# Fitting a minibinder to the strand edge of a RimI-like acetylase

An exposed β-strand poses a mixed chemical problem: its backbone offers hydrogen bonds, while its side chains place nonpolar surface right beside charged groups. Here such a strand lies next to a helix in the ribosomal protein S18 acetylase RimI-like enzyme from Gammaproteobacteria, the target of a 91-residue minibinder. All structures and binding changes below are computed, and none is confirmed by measurement.

Target sequence: MDTKVIYVERDKHYLEFNDLFEEYASDLPEEVRSKVVGQLFELPYFHGFICFVNNQPAACAVCYESFSTYRSMKLLNVHDFMVSERYRGKGLGKILLNGIEQYCNANEYLKITLEVNNNNTVAKKLYQSCGFEDYQVEQKDLNHWQKYLV

Starting binder: SLKIEELEKKLKKEVKKQFAGEGIKLANVSVNPDGNIRVWYLTKKGRFQFYWFDPDDDDKEVDDVFPELTPEVKELVKELKKEVRKYRKRQ

Here is the predicted structure of the unmutated complex.
């Protein structure tokens, strides 16, 4: 199965990226969901990727760039990651992650990060097969704190 | 295999040639340990394309799915698929 991963450009792949996002976020209210992709393209740190199979959009990722001050290098967080239901079970998640990794290598990123629910064994196996590891192995007491402002 | 390495280098050159007018910042061709072929390029304007070729797929898929690739690039991909299949049989 020959596939392609592309970096999403607003003027070239907006509709395909939006269609995949609409499937991913089908539980959001339509008025919110319909605006998100447009808002993402206004963010300078947003990086989107699509995986195509036979010229059909099959998987996508919403990524955000940050920066390691200590290492003076860019970081990429894979925030939303989906394979369209019709294309699941075909190894597209691995291909999409490999494409993102090569993009990051080409642009001299330090690392790629993501968050995964502990009970999501399928996703964890995919990520482990792609070389991701649980950062908290060495920092078991690290806690994440939040404060709502709305 | 030396033949696979030669084809990787040829394909990388041909990819750079195809996109020379857009300005290539980086390009790479490599065969994964599992035999799949990765071809990618990044242009100076930030355009990024990453191709994943399965050496066991029909050559027709290369021609039909990727119309943006030149015949020269497509032929080298097909040659590389063939050499990867040969290498695996020898192992």
């Amino acid at each position: 199965m020959d596939t392609k991963v592309i970096y999403v450009e607003r003027d070239k792949h907006y509709l395909e990226f939006n269609d995949l996002f609409e499937e991913y976020a089908s539980d959001l209210p339509e008025e919110v969901r319909s605006k998100v992709v447009g808002q993402l393209f206004e963010l300078p740190y947003f990086h989107g990727f699509i995986c195509f199979v036979n010229n059909q959009p099959a998987a996508c990722a919403v990524c955000y760039e940050s920066f390691s001050t200590y290492r003076s290098m860019k970081l990429l967080n894979v925030h939303d990651f989906m394979v369209s239901e019709r294309y699941r079970g075909k190894g597209l998640g691995k291909i999409l992650l490999n494409g993102i990794e090569q993009y990051c290598n080409a642009n001299e990123y330090l690392k790629i990060t993501l968050e995964v629910n502990n009970n999501n064994t399928v996703a964890k196996k995919l990520y482990q097969s792609c070389g991701f590891e649980d950062y908290q192995v060495e920092q078991k007491d690290l806690n994440h704190w939040q404060k709502y402002l709305v | 295999s030396l033949k696979i390495e030669e084809l990787e280098k040829k394909l990388k050159k041909e990819v750079k040639k195809q996109f020379a007018g857009e300005g290539i910042k980086l390009a790479n061709v490599s065969v994964n340990p599992d035999g799949n072929i990765r071809v990618w390029y990044l242009t100076k304007k930030g355009r990024f394309q990453f191709y994943w070729f399965d050496p066991d797929d029909d050559d027709k898929e290369v021609d039909d799915v990727f119309p943006e690739l030149t015949p020269e690039v497509k032929e080298l991909v097909k040659e590389l698929k063939k050499e990867v299949r040969k290498y695996r049989k020898r192992q």

Each round applies one or more substitutions to the running best, initially the starting binder.

## The flanks of the paired strands

For the binder carrying p.Val65Asn, predicted association with the target is strongly disfavored relative to the running best. Val65, in the binder's second helix, rests against target Asn54 and forms a backbone hydrogen bond to target Asn55. The variant cannot be placed reliably on the target, so no contacts are available to explain the drop. Valine stays.

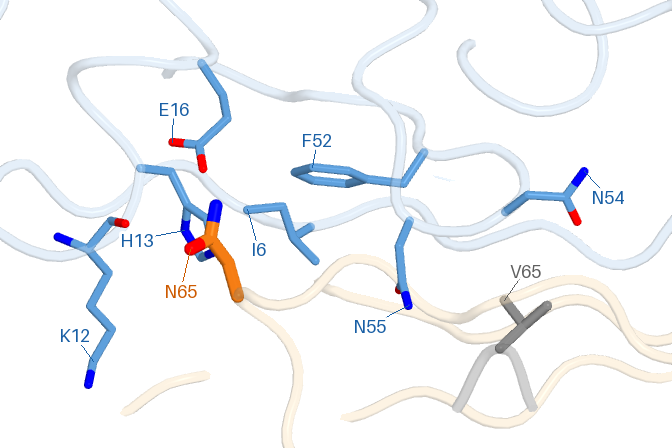
The p.Val65Asn variant is overlaid on the earlier pose, with the old side chain gray, the new one orange, and target residues including Asn54 and Asn55 blue. Only one of the repeated predictions is pictured each time, with dashes for its possible hydrogen bonds; a bond that most other predictions lack is treated as absent in the text.

The modelled outcome of p.Arg47Lys is an essentially unchanged complex. Arg47, on the binder's third strand, only grazes target Glu9. Lysine keeps the positive charge but sits near the similarly charged target Lys12, and binder Lys81 loses its salt bridge to target Asp2. Neither difference appears costly, and arginine remains.

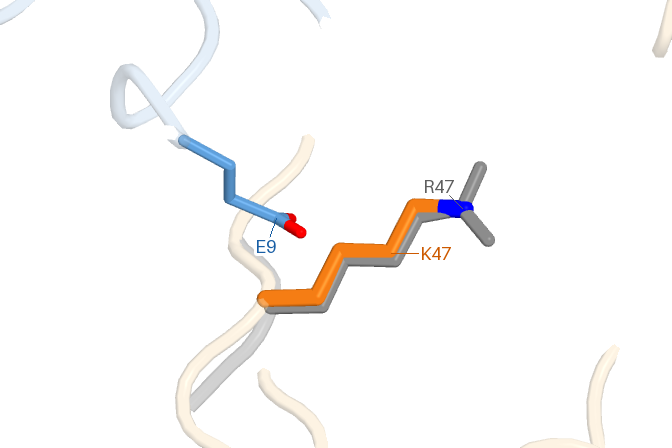
The p.Arg47Lys substitution is shown beside target Glu9.

## The end of the target helix

If the binder takes on p.Leu42Gln, its engagement with the target is expected to be severely impaired. Leu42, on the binder's second strand, makes a nonpolar contact with target Ala106. A polar amide may suit that methyl group poorly, although the variant yields no trustworthy arrangement in which to check this. Leucine is retained.

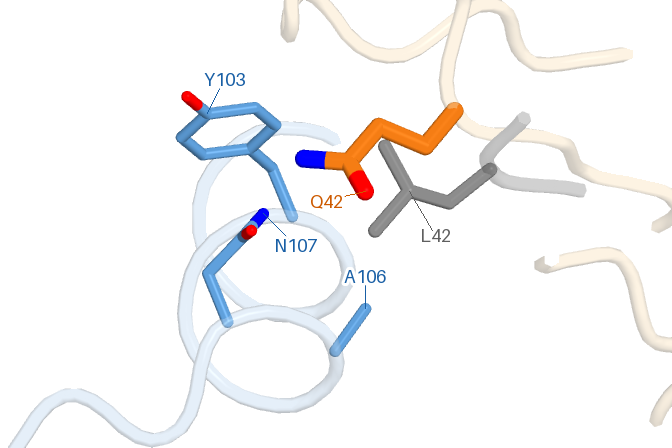
The p.Leu42Gln variant is overlaid on the earlier pose near target Tyr103, Ala106 and Asn107.

Here p.Leu26Lys is examined. Predicted binding is enhanced, and the variant becomes the running best. On the binder's first strand, both side chains lie against target Ala106. Lysine's methylene groups can plausibly stand in for leucine while its charged tip reaches more polar surroundings. Elsewhere, binder Trp40 gains a hydrogen bond to target Gln102 and binder Arg47 settles against target Glu9, though binder Phe66 loses its contact with target Lys4.

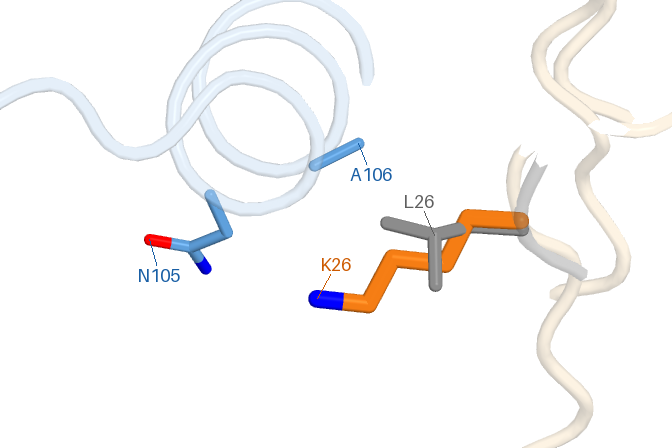
The p.Leu26Lys substitution appears with target Asn105 and Ala106.

## The strand edge and amino terminus

Upon p.Gln49Val, the complex is predicted to form more readily. Gln49, on the binder's third strand, merely brushes target Lys4, Val5 and Ile6, whereas valine fits against Lys4 and Ile6. Its β-branched shape favors strands and may also steady the pairing with the target. Binder Phe66 recovers its contact with target Lys4, while binder Arg47 eases off target Glu9. Valine is carried forward.

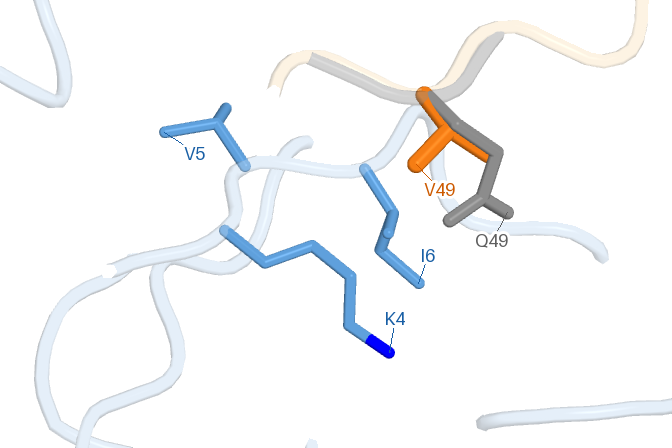
The p.Gln49Val substitution is drawn with target Lys4, Val5 and Ile6.

For the binder carrying p.Asp57Ala/p.Val65Asn, computed association is favored over the running best, and both substitutions are kept. Asp57, in a binder loop, hydrogen-bonds to the backbone of target Met1 and Asp2 but puts a negative charge beside Asp2. Alanine gives up those bonds and that charge while still touching Met1. Binder Asn65 keeps valine's contact with target Asn54 and adds a hydrogen bond to it, but the backbone bond to target Asn55 goes. Binder Arg47 and Glu61 also gain contacts with target Glu9 and Asp2, respectively.

Relief of repulsion is a reasonable explanation, but neither substitution is isolated here. Asn65 alone fares very poorly in the starting binder, so its effect may depend on context.

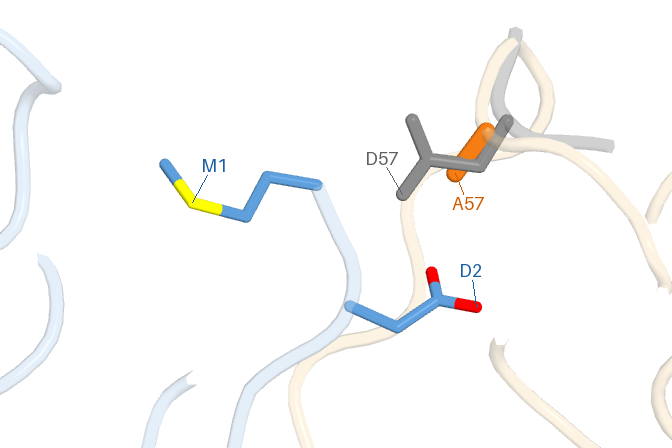
The p.Asp57Ala substitution is shown beside target Met1 and Asp2.

The predicted outcome of p.Arg47Gln/p.Tyr51Gln is a destabilized complex, and the pair is dropped. In the running best, binder Arg47 forms a salt bridge with target Glu9 and touches target Lys12, while Tyr51, on the same binder strand, leans on target Lys4. Both glutamines only skim the target. New contacts from binder Glu61 to target Met1 and from binder Asn65 to target Lys4 apparently do not compensate. This round cannot apportion the loss between the substitutions.

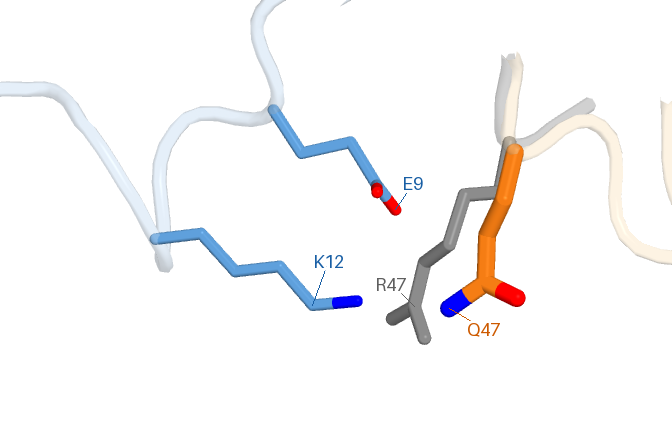
The p.Arg47Gln substitution appears with target Glu9 and Lys12.

## Between the target's strand and helix

If the binder takes on p.Phe50Met, its engagement is expected to be preserved. Binder Phe50 pairs through its backbone with target Val5, and its side chain meets Val5 and the target helix at Asn98, Gly99 and Gln102. Flexible, nonpolar methionine reproduces these contacts, although binder Trp40 loses its hydrogen bond to target Gln102. An aromatic ring seems optional, but with no advantage to the change, phenylalanine stays.

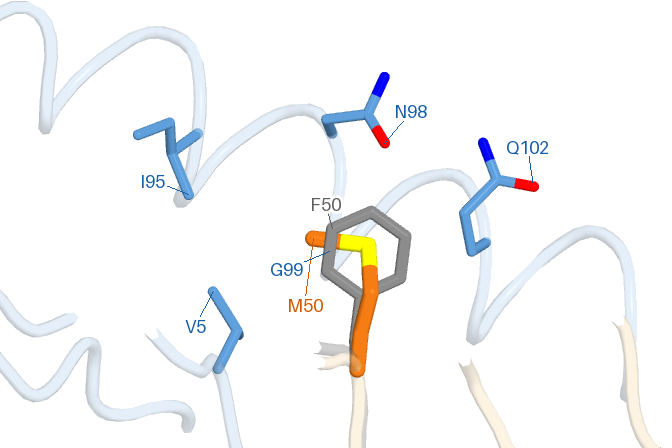
The p.Phe50Met substitution is shown among target Val5, Ile95, Asn98, Gly99 and Gln102.

This round examines p.Phe50Trp. Modelled binding is essentially unaffected. The larger ring keeps phenylalanine's contacts and also reaches target Ile95, but target Asn98 loses a hydrogen bond from binder Arg38 and a contact with binder Trp52. These shifts may offset each other, and phenylalanine again remains.

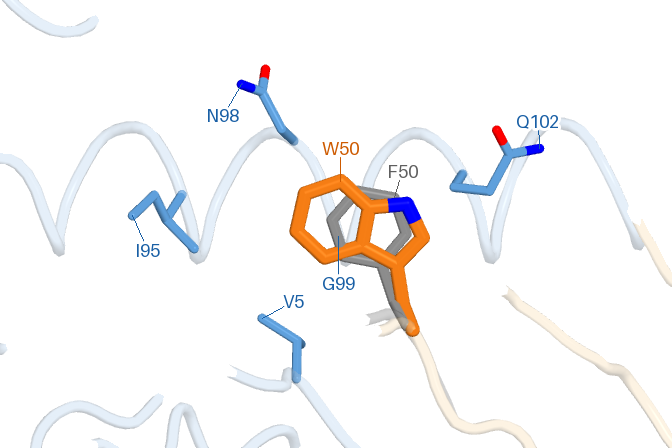
The p.Phe50Trp substitution is drawn with target Val5, Ile95, Asn98, Gly99 and Gln102.

## The site's charged and polar side chains

Upon p.Phe66Arg, the complex is computed to form less readily. Phe66, in a binder loop, covers target Asp2, Thr3 and Lys4. Arginine exchanges that packing for a hydrogen bond to target Asn55 and brings positive charge near Lys4. Binder Asp54, Ala57 and Glu61 also lose packing at the target's amino terminus. Lost surface and repulsion probably outweigh the new interactions, which include contacts from binder Val49 and Asn65. The substitution is discarded.

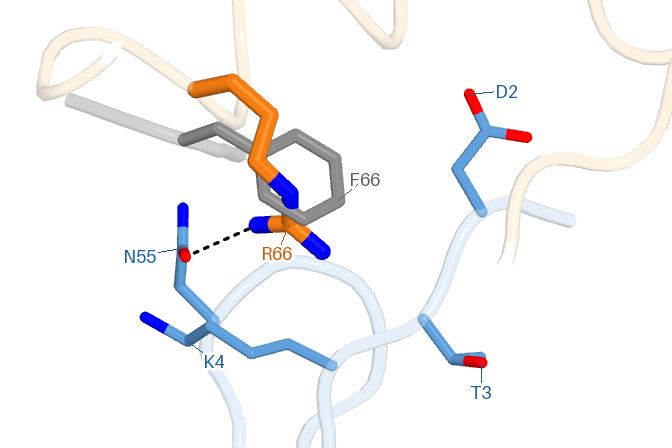
The p.Phe66Arg substitution appears with target Asp2, Thr3, Lys4 and Asn55.

The computed outcome of p.Arg38Val is a complex of about the same stability. Arg38, on the binder's second strand, hydrogen-bonds to target Asn98, whereas the short valine makes no lasting target contact. That bond seems to contribute little, perhaps because water can replace it. The running best stands.

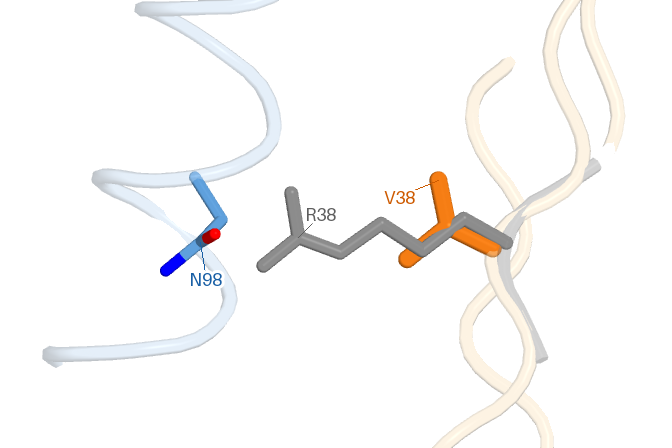
The p.Arg38Val substitution is shown with target Asn98.

For the binder carrying p.Arg47Asn, predicted association is on par with the running best. Asparagine still touches target Glu9, but its neutral amide removes both the salt bridge to Glu9 and the like-charge encounter with target Lys12. Attraction and repulsion may roughly cancel for arginine, which stays.

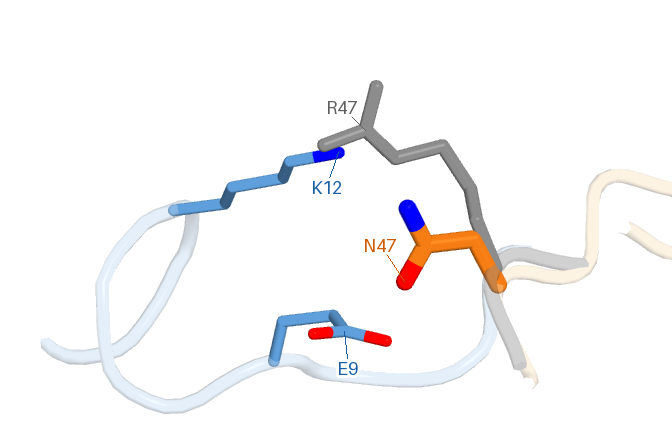
The p.Arg47Asn substitution is drawn near target Glu9 and Lys12.

If the binder takes on p.Phe53Tyr, its modelled engagement is preserved. On the third binder strand, either ring rests against target Asp2, and the added hydroxyl finds no evident target partner. Binder Asp64 gains a backbone hydrogen bond to target Asn55 without apparent benefit, so phenylalanine is kept.

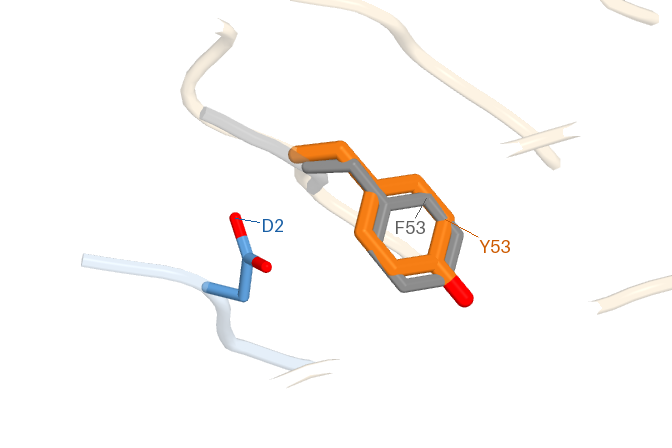
The p.Phe53Tyr substitution appears beside target Asp2.

Here p.Tyr51Arg is examined. Predicted binding is diminished, and tyrosine stays. Arginine still lies against target Lys4 but replaces a neutral ring with a like charge. Binder Val49 shifts from target Ile6 to Lys4, and binder Ala57 and Asn65 lose packing against target Met1 and Asn54, respectively. Repulsion may contribute, but the loss with the neutral glutamine pair hints that the ring itself matters too.

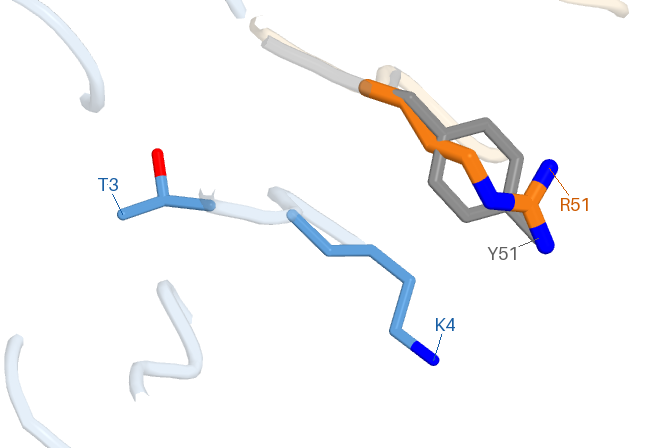
The p.Tyr51Arg substitution is shown with target Thr3 and Lys4.

Upon p.Arg38Gln, the complex is expected to form about as readily. Glutamine's amide maintains the hydrogen bond to target Asn98 without arginine's charge. Since valine is tolerated as well, neither charge nor bond appears necessary. Arginine is retained.

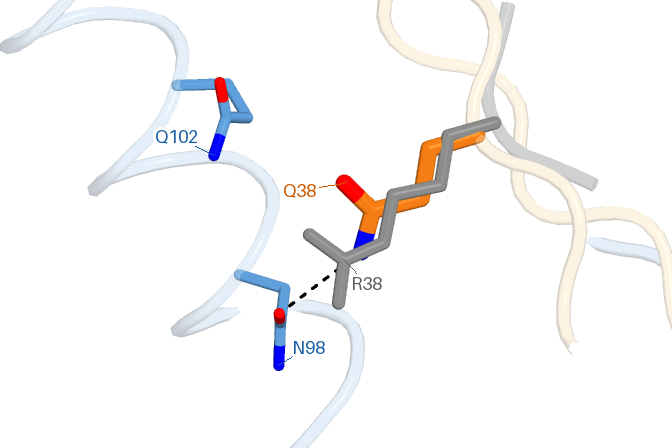
The p.Arg38Gln substitution is drawn with target Asn98 and Gln102.

For the binder carrying p.Leu2Met/p.Arg47Lys, computed association is level with the running best. Position 2, in the binder's first helix, makes no persistent target contact with either side chain. Binder Lys47 touches target Glu9 without arginine's salt bridge and remains near target Lys12, while binder Asp64 gains a backbone hydrogen bond to target Asn55. The salt bridge again looks dispensable, and neither substitution is adopted.

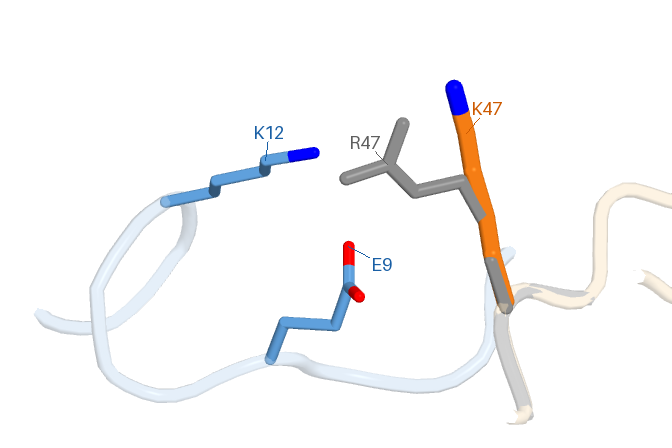
The p.Arg47Lys substitution appears near target Glu9 and Lys12.

## The whole interface

The overall best carries p.Leu26Lys/p.Gln49Val/p.Asp57Ala/p.Val65Asn. It is predicted to bind far better than the starting binder, with a confidently modelled interface.

Final binder: SLKIEELEKKLKKEVKKQFAGEGIKKANVSVNPDGNIRVWYLTKKGRFVFYWFDPDADDKEVDDNFPELTPEVKELVKELKKEVRKYRKRQ

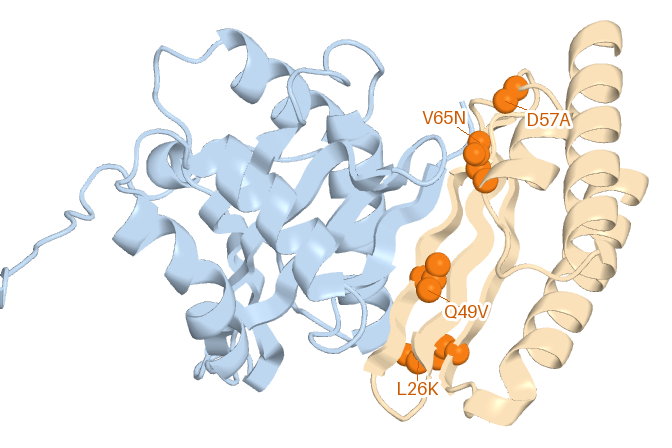
The final complex shows the target in pale blue and the binder in pale orange, with side chains that differ from the start as orange spheres.

The predictions favor a binder whose Phe48, Phe50 and Trp52 pair through their backbones with target Tyr7, Val5 and Thr3. Their side chains join binder Trp40 and Leu42 in covering the target helix, and position 50 accepts several large nonpolar residues. Along the target strand, the models prefer valine at binder position 49 and aromatic rings at 51 and 66.

At the margins they favor binder Lys26, which in the final model hydrogen-bonds to the backbone of target Ala106 and forms a salt bridge with target Glu108. Small, neutral Ala57 and polar Asn65 are supported only as a pair. Binder positions 38 and 47 tolerate varied side chains, and 53 accepts either ring tested. The predictions argue against glutamine at binder position 42, Asn65 alone in the starting binder, and arginine at 51 or 66, where it faces target Lys4.